The target is a YadA family autotransporter adhesin from Burkholderiaceae, possibly a single domain of it.

Target sequence: AASASNSVALGANSVANQANTVSVGAAGSERRIVNVAPGVNGTDAVNVNQMNTLRNDMNDSVNRVARAAYGGVAAAMAMPNLTPGTPGNTVVAAGAANYKGNNAVAAGVTYRSRNGSLLVHGGLAVTDNGETGVRTHVGYEF

Starting minibinder sequence: SDEEYQRALRDSFEDMLETLEGSGIDSELVREMKRVVREALRSPDIEEGALEFLQFILDVAARLSQ

The predicted pose of the binder on its target:
């Protein structure tokens, strides 16, 4: 029965005791609404297919973010940290790393100044997802 | 000695190329990296090649900042 103002009770033994509502059942005797078309406007009902699509889209987004983050870790792991000991010399190096199934390769160059005090470094990494990382360092040894 | 340094630097570039080729990563940037390394290896002065590779890295950094 529809006992509340501006309410609708649909189906046998349905109870509508809240104003401005449509009830399709009662507590413990709920009904499904079937054959619901996908909602379009903001006050439409949504159906289960729309909720499943949203869940799948969100899971895909979470997985993409996770793989990007893991790739970033692999890129950082791959970056070389080698420095020349001899003033005026340059070291070049490459590295590769895997982190949680994400691969990266990196290359780096480090130059030590002729007086030995200044180190300049550049590094570049690329992941198997096509993402890139770059870094530079400037150091002074005293 | 300078001869040892030059040889070591050239060997390091060759190792870098092998690492890049062995990575299985095929992107435009990796192809650019390989090209610059190959150009450095063709240089009669490998130190100039190393500075050119550093410049390449700085150019990529500038490109990514835009």
């Amino acid at each position: 029965a529809a006992s509340a103002s501006n309410s609708v009770a649909l189906g046998a033994n349905s109870v509508a005791n809240q104003a401005n509502t449509v009830s399709v059942g009662a507590a413990g005797s709920e009904r499904r609404i079937v054959n619901v078309a996908p909602g379009v406007n903001g006050t439409d009902a949504v159906n289960v297919n729309q909720m499943n699509t949203l869940r799948n889209d969100m899971n895909d987004s979470v997985n993409r973010v996770a793989r990007a983050a893991y790739g970033g870790v692999a890129a950082a792991m791959a970056m070389p940290n080698l420095t020349p000991g001899t003033p005026g010399n340059t070291v070049v190096a490459a590295g590769a790393a895997n982190y949680k199934g994400n691969n990266a390769v990196a290359a780096g160059v480090t130059y030590r100044s002729r007086n030995g005090s200044l180190l300049v470094h550049g590094g570049l990494a690329v992941t198997d997802n096509g993402e890139t990382g770059v870094r530079t360092h400037v150091g002074y040894e005293f | 000695s300078d001869e040892e340094y030059q040889r070591a630097l050239r060997d390091s570039f060759e190792d870098m190329l092998e690492t890049l080729e062995g990575s299985g990563i095929d992107s435009e940037l990796v192809r650019e990296m390989k090209r610059v390394v190959r150009e450095a290896l063709r240089s009669p002065d490998i130190e100039e090649g190393a500075l050119e590779f550093l410049q390449f890295i700085l150019d990529v950094a500038a490109r990514l900042s835009q």

Every structure and outcome here comes from computation, and no binding has been measured.

## Step 1: Y5Q

Tyr5, in the binder's first helix, lies against the target's Asn89 and hydrogen-bonds to the backbone of its Thr90. With glutamine in its place, the modelled interface deteriorates. Gln5 touches Asn89 and forms a hydrogen bond with it, but the bond to Thr90 is gone. The flexible amide seems a poor substitute for a rigid ring that holds a hydroxyl out toward the target's strand. The starting design stays.

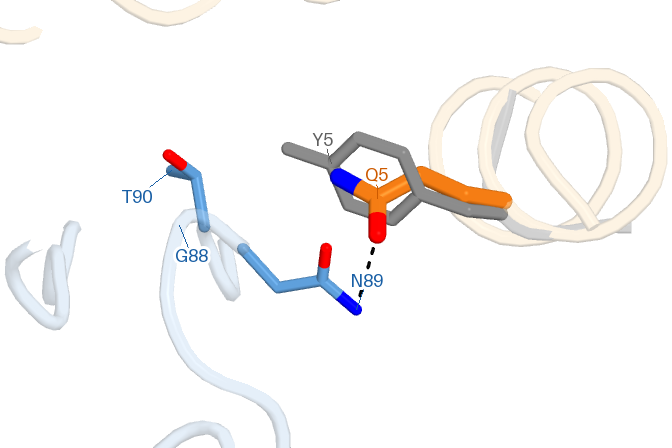
Y5Q beside the target's Gly88, Asn89 and Thr90, with the old side chain in gray, the new one in orange and target residues in blue. Here and below, any dashes link polar atoms that lie close in one sampled model; only those that persist from model to model count as bonds in the text.

## Step 2: F53Y

Phe53, in the binder's third helix, rests on the target's Ala107 and Val109. Tyrosine here is predicted to weaken binding greatly, and the variant cannot be placed on the target with confidence. The only addition is a hydroxyl, which probably takes up scarce room and gives up its water without finding a partner among these nonpolar side chains.

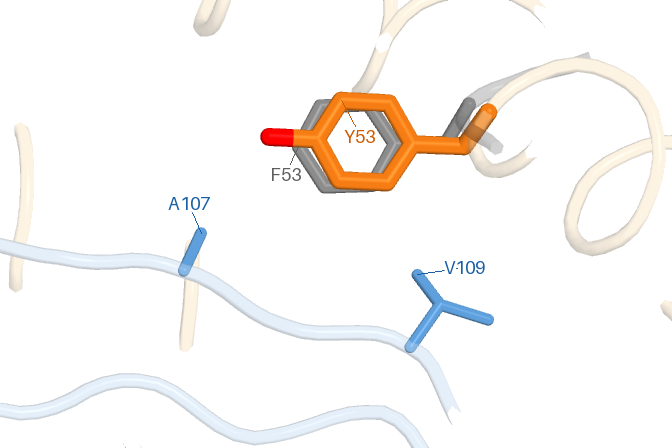
F53Y with the target's Ala107 and Val109.

## Step 3: I25D

From the loop between the binder's first two helices, Ile25 reaches Ala104, Val105, Val126, Thr127 and Asp128 of the target. Aspartate is strongly disfavored by the calculation, and no reliable binding arrangement emerges. A branched hydrocarbon suits this valine-rich patch. A carboxylate would be costly to bury there and might also be repelled by the target's Asp128.

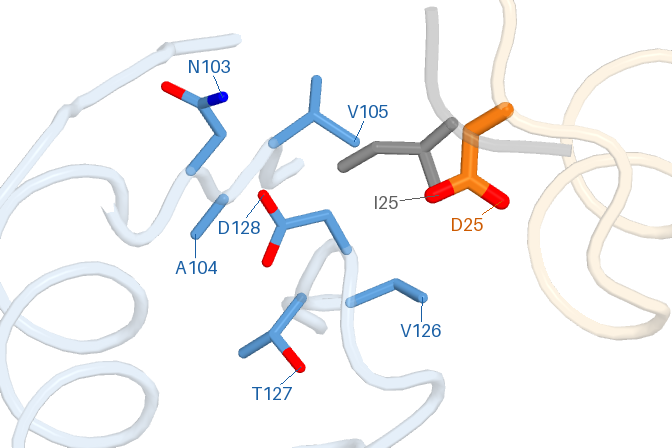
I25D, laid onto the earlier design's pose, with the target's Asn103, Ala104, Val105, Val126, Thr127 and Asp128.

## Step 4: Y5N

Asparagine now replaces the binder's Tyr5, the residue that meets the target's Asn89 and bonds to the Thr90 backbone. Predicted binding is weaker. The model of this complex is too uncertain to yield contacts, but asparagine is even shorter than glutamine and plausibly cannot span the distance that tyrosine does.

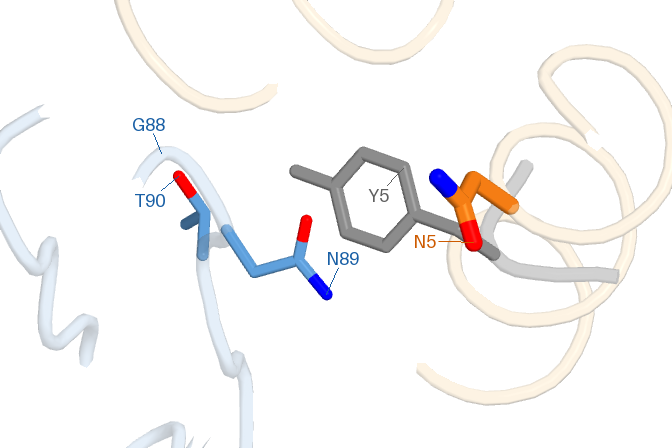
Y5N near the target's Gly88, Asn89 and Thr90.

## Step 5: F56Y

Phe56, in the binder's third helix, leans against the target's Leu124. Changing it to tyrosine leaves predicted binding about the same, and the change is not kept. Tyr56 only grazes Leu124, while elsewhere the binder's Ala50 comes into contact with the target's Thr90. The same substitution was very costly at position 53, so position 56 may be more exposed, letting the hydroxyl stay in water.

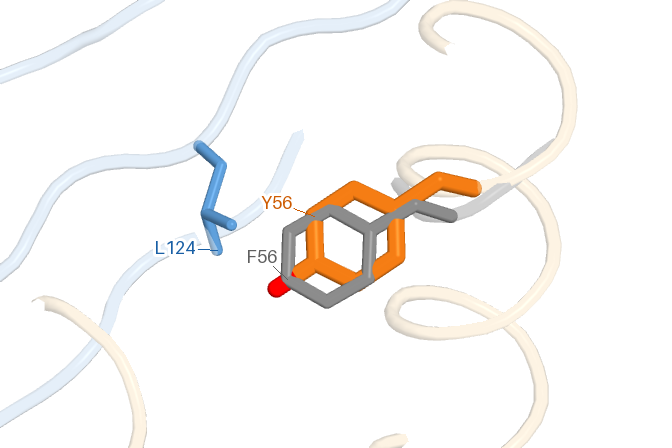
F56Y next to the target's Leu124.

## Step 6: I46H

Ile46, at the beginning of the binder's third helix, has no lasting contact with the target. With histidine there, the modelled interface improves, and this becomes the best design so far. His46 makes no consistent contact either, and the binder's Leu9 loosens its hold on the target's Val92. The contacts do not explain the gain, which may arise indirectly through the binder's own structure.

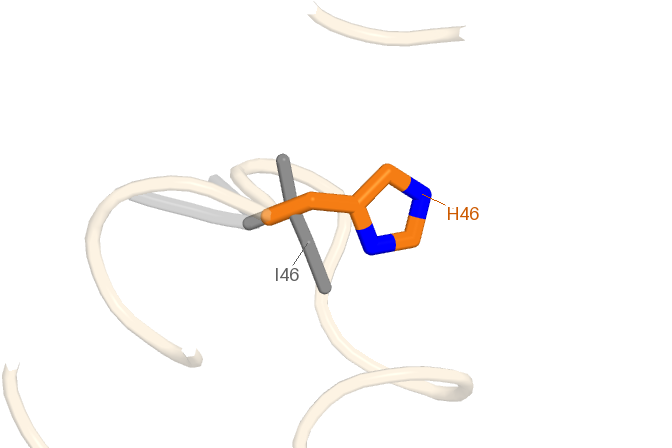
I46H, with no target residue close enough to be drawn.

## Step 7: A50E

The binder's Ala50, in the third helix, sits just within reach of the target's Thr90, Val92 and Val109. Glutamate is computed to be highly unfavorable, leaving the binder without a dependable position on the target. Alanine's light contact need not mean that there is room to spare. A longer, charged side chain would probably be wedged against the valines, with nothing to balance its charge.

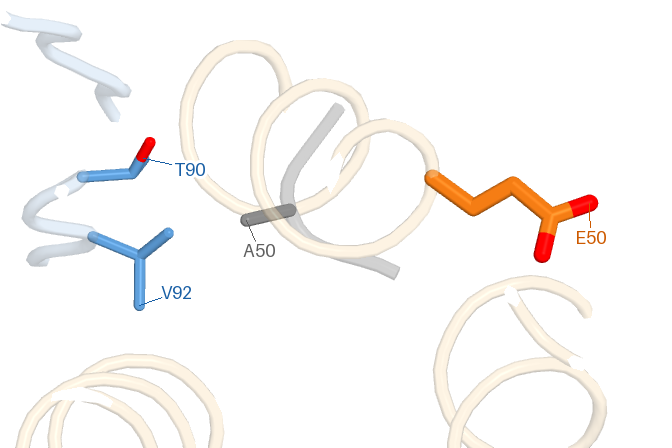
A50E, laid onto the earlier design's pose, with the target's Thr90 and Val92.

## Step 8: Y5N

This step makes the asparagine change in the binder carrying His46, where Tyr5 still touches the target's Asn89 and bonds to the Thr90 backbone. The change is disfavored by the calculation. Asn5 hydrogen-bonds to Asn89, and the binder's Leu9 regains contact with the target's Val92, but the link to Thr90 is lost. As in step 1, a bond to Asn89 apparently cannot replace what tyrosine provides.

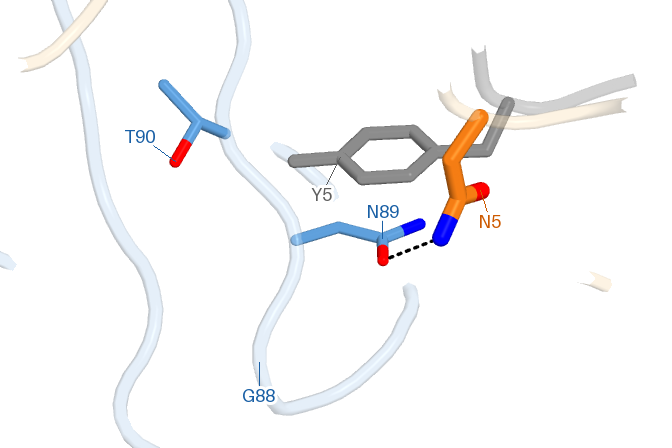
Y5N in the His46 design, with the target's Gly88, Asn89 and Thr90.

## Step 9: F13R

Phe13, in the binder's first helix, covers the target's Val92. Predicted binding is much weaker with arginine, and the calculation finds no convincing way to dock the variant. Valine offers a guanidinium group neither an opposite charge nor side-chain hydrogen bonds. Losing the ring may also disturb the packing between the binder's own helices.

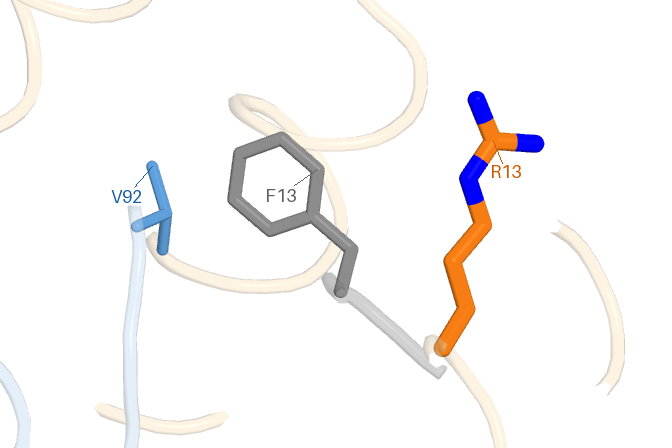
F13R beside the target's Val92.

## Step 10: L64M

Near the end of the binder's third helix, Leu64 contacts the target's Thr132 and Val134. Methionine is computed to be roughly neutral, so leucine stays. Met64 touches the same residues, which suggests that this spot accepts a nonpolar side chain of about this size, whether branched or not.

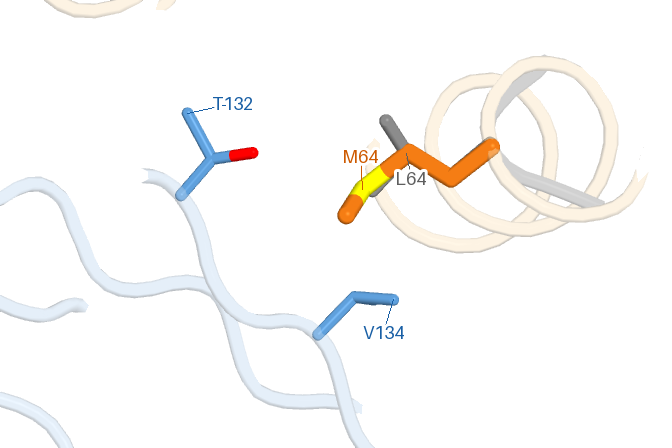
L64M with the target's Thr132 and Val134.

## Step 11: E47Q

Glu47, early in the binder's third helix, only brushes the target's Gly88 and Thr90. Glutamine is predicted to strengthen binding, and I46H/E47Q becomes the best design so far. Gln47 hydrogen-bonds to the Gly88 backbone and to Thr90, and the binder's Leu51 now meets the target's Tyr111. The change keeps the side chain's length, removes its negative charge and adds a hydrogen-bond donor. A neutral polar group is probably easier to bring up against this part of the target.

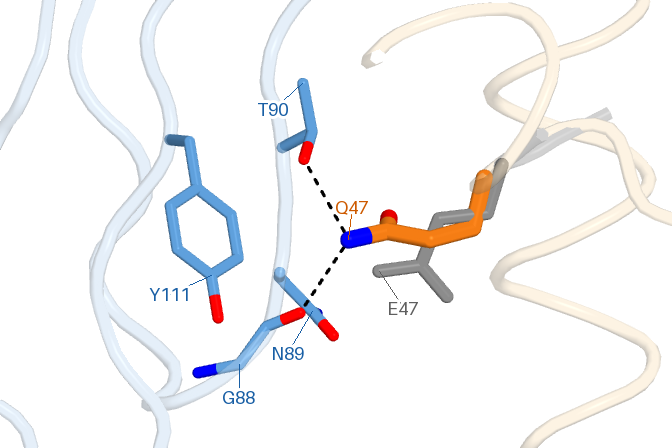
E47Q among the target's Gly88, Asn89, Thr90 and Tyr111.

## Step 12: Y5Q

Glutamine replaces Tyr5 in the binder carrying His46 and Gln47, where the tyrosine retains its contact with the target's Asn89 and its bond to the Thr90 backbone. The modelled interface deteriorates sharply. Gln5 touches Asn89 but makes no hydrogen bond to the target, and the binder's Ala50 loses contact with Thr90. The cost exceeds that in step 1, perhaps because no new bond offsets the lost one.

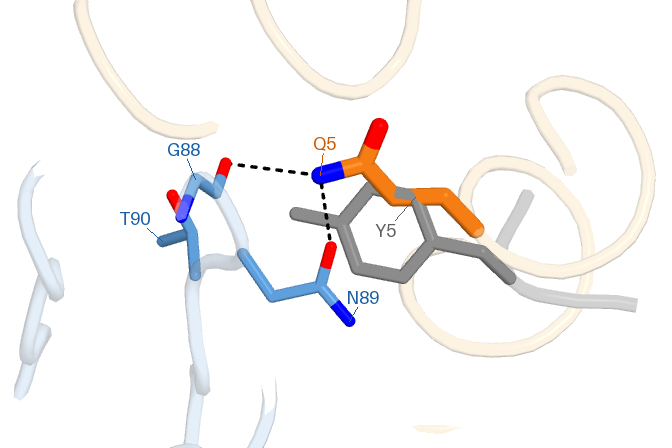
Y5Q in the His46 and Gln47 design, with the target's Gly88, Asn89 and Thr90.

## Step 13: M33Q

Met33, in the binder's second helix, lies against the target's Leu124. The change to glutamine is computed to be very unfavorable, although Gln33 still reaches Leu124. The two side chains are similar in length, so the likely problem is polarity: an amide pressed against leucine gives up hydrogen bonds to water and gets none back from it.

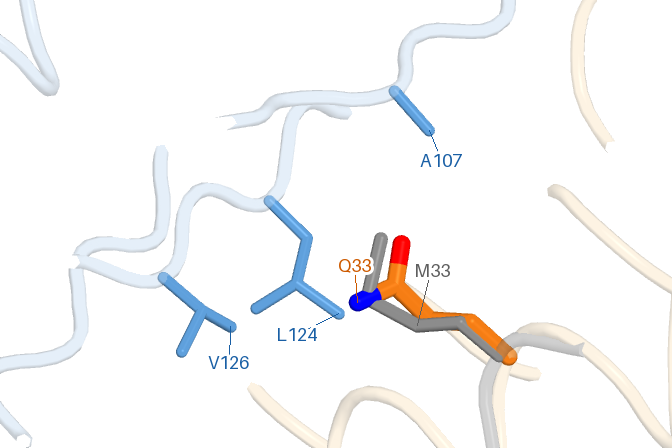
M33Q with the target's Ala107, Leu124 and Val126.

## Step 14: M33Y

Tyrosine is the next replacement for the binder's Met33 at its contact with the target's Leu124. It is predicted to weaken binding severely, and the resulting complex is too uncertain to interpret. A rigid ring with a polar tip may not fit where methionine can bend into place. Together with step 13, this suggests a need for a nonpolar side chain of moderate size.

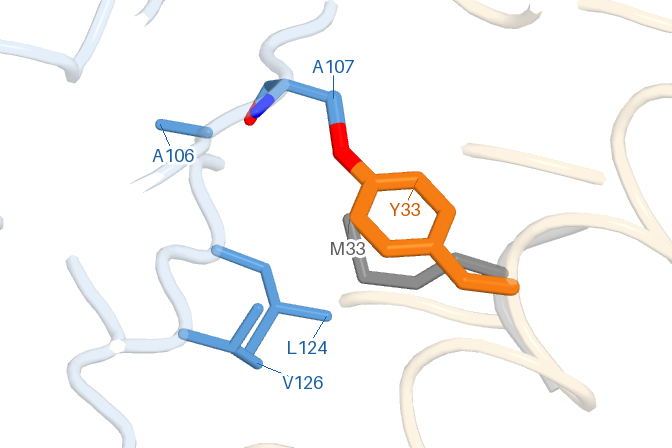
M33Y with the target's Ala106, Ala107, Leu124 and Val126.

## Step 15: L9F

In the best design so far, Leu9 of the binder's first helix makes only glancing contact with the target's Thr90 and Val92. Phenylalanine is heavily disfavored by the calculation, which gives no trustworthy placement for the binder. Both residues are hydrophobic, so size or shape is the likelier cause. The ring may crowd the target's strand or neighboring binder side chains.

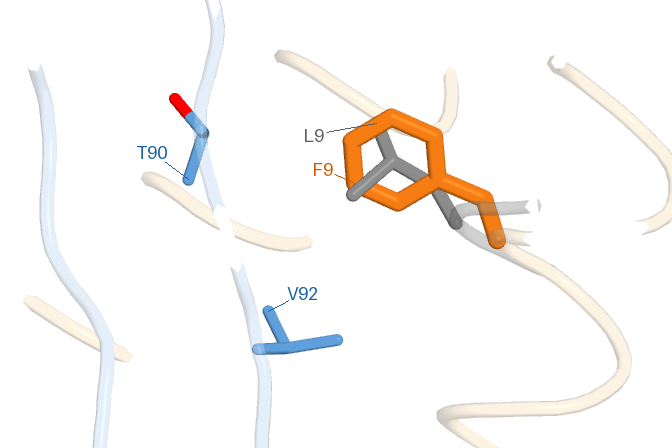
L9F near the target's Thr90 and Val92.

## Step 16: Q47H

The binder's Gln47 hydrogen-bonds to the target's Gly88 backbone and to its Thr90. With histidine, predicted binding is stronger, and the change is carried forward alongside His46. His47 gives up those bonds and only skims the target's Gly88, Thr90 and Tyr111, while the binder's Tyr5 gains a further hydrogen bond to Thr90. Histidine may leave Thr90 freer to engage Tyr5. Since both glutamine and the usually neutral histidine outperform glutamate, shedding the negative charge may matter more than any particular bond from position 47.

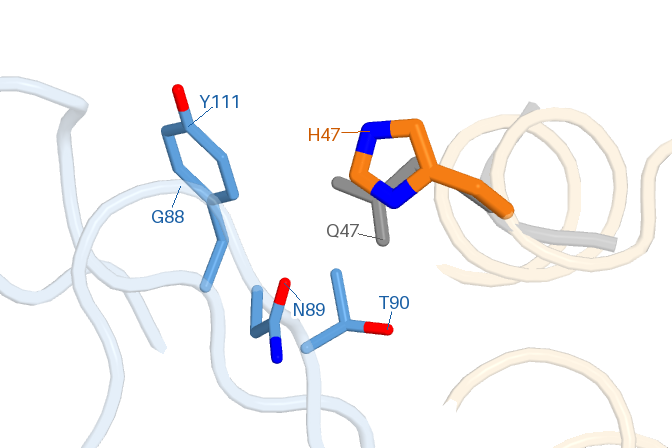
Q47H among the target's Gly88, Asn89, Thr90 and Tyr111.

## Step 17: Y5F

The binder's Tyr5 now lies against the target's Asn89 and hydrogen-bonds to Thr90, both at its backbone and through the bond just gained. Phenylalanine makes the modelled interface deteriorate greatly, with no well-defined complex remaining. This change keeps the ring and removes only the hydroxyl. Taken with the glutamine and asparagine variants, it suggests that the site needs a hydrogen-bonding group held at tyrosine's reach.

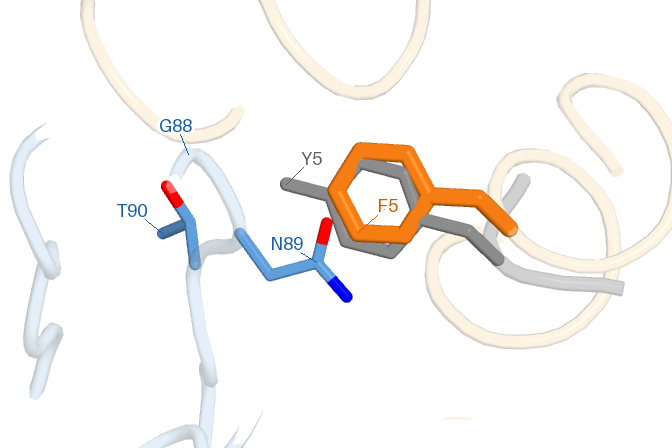
Y5F beside the target's Gly88, Asn89 and Thr90.

## The final design

The best design overall comes from step 16 and differs from the start by I46H/E47H. Its predicted binding is much stronger than the starting design's, and its interface is modelled with confidence.

Final sequence: SDEEYQRALRDSFEDMLETLEGSGIDSELVREMKRVVREALRSPDHHEGALEFLQFILDVAARLSQ

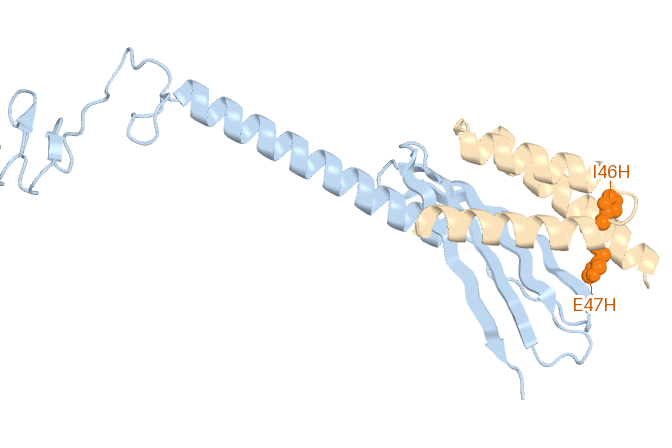
The whole final complex, with the target in pale blue, the binder in pale orange and the side chains that differ from the start as orange spheres.

## What the target wants

The predictions favor a binder that covers the target's largely nonpolar strands with closely fitted hydrophobic side chains. On the binder, that means Phe13 against the target's Val92, Ile25 against Val105 and Val126, Met33 against Leu124, and Phe53 against Ala107 and Val109. The binder's Met16, Leu20, Leu29, Leu54 and Ile57 extend this surface, though none was varied. Positions 56 and 64 look more tolerant, accepting tyrosine and methionine respectively without a gain.

At the polar end of the site, the predictions favor tyrosine at binder position 5, hydrogen-bonded to the target's Thr90, and histidine or, less so, glutamine over glutamate at position 47. Histidine is also favored at position 46, for reasons the contacts do not reveal.

The calculations argue against charge at binder positions 13, 25 and 50, added polar groups at 33 and 53, and a larger ring in place of Leu9. They also disfavor trading Tyr5 for a side chain that lacks its reach or its hydroxyl.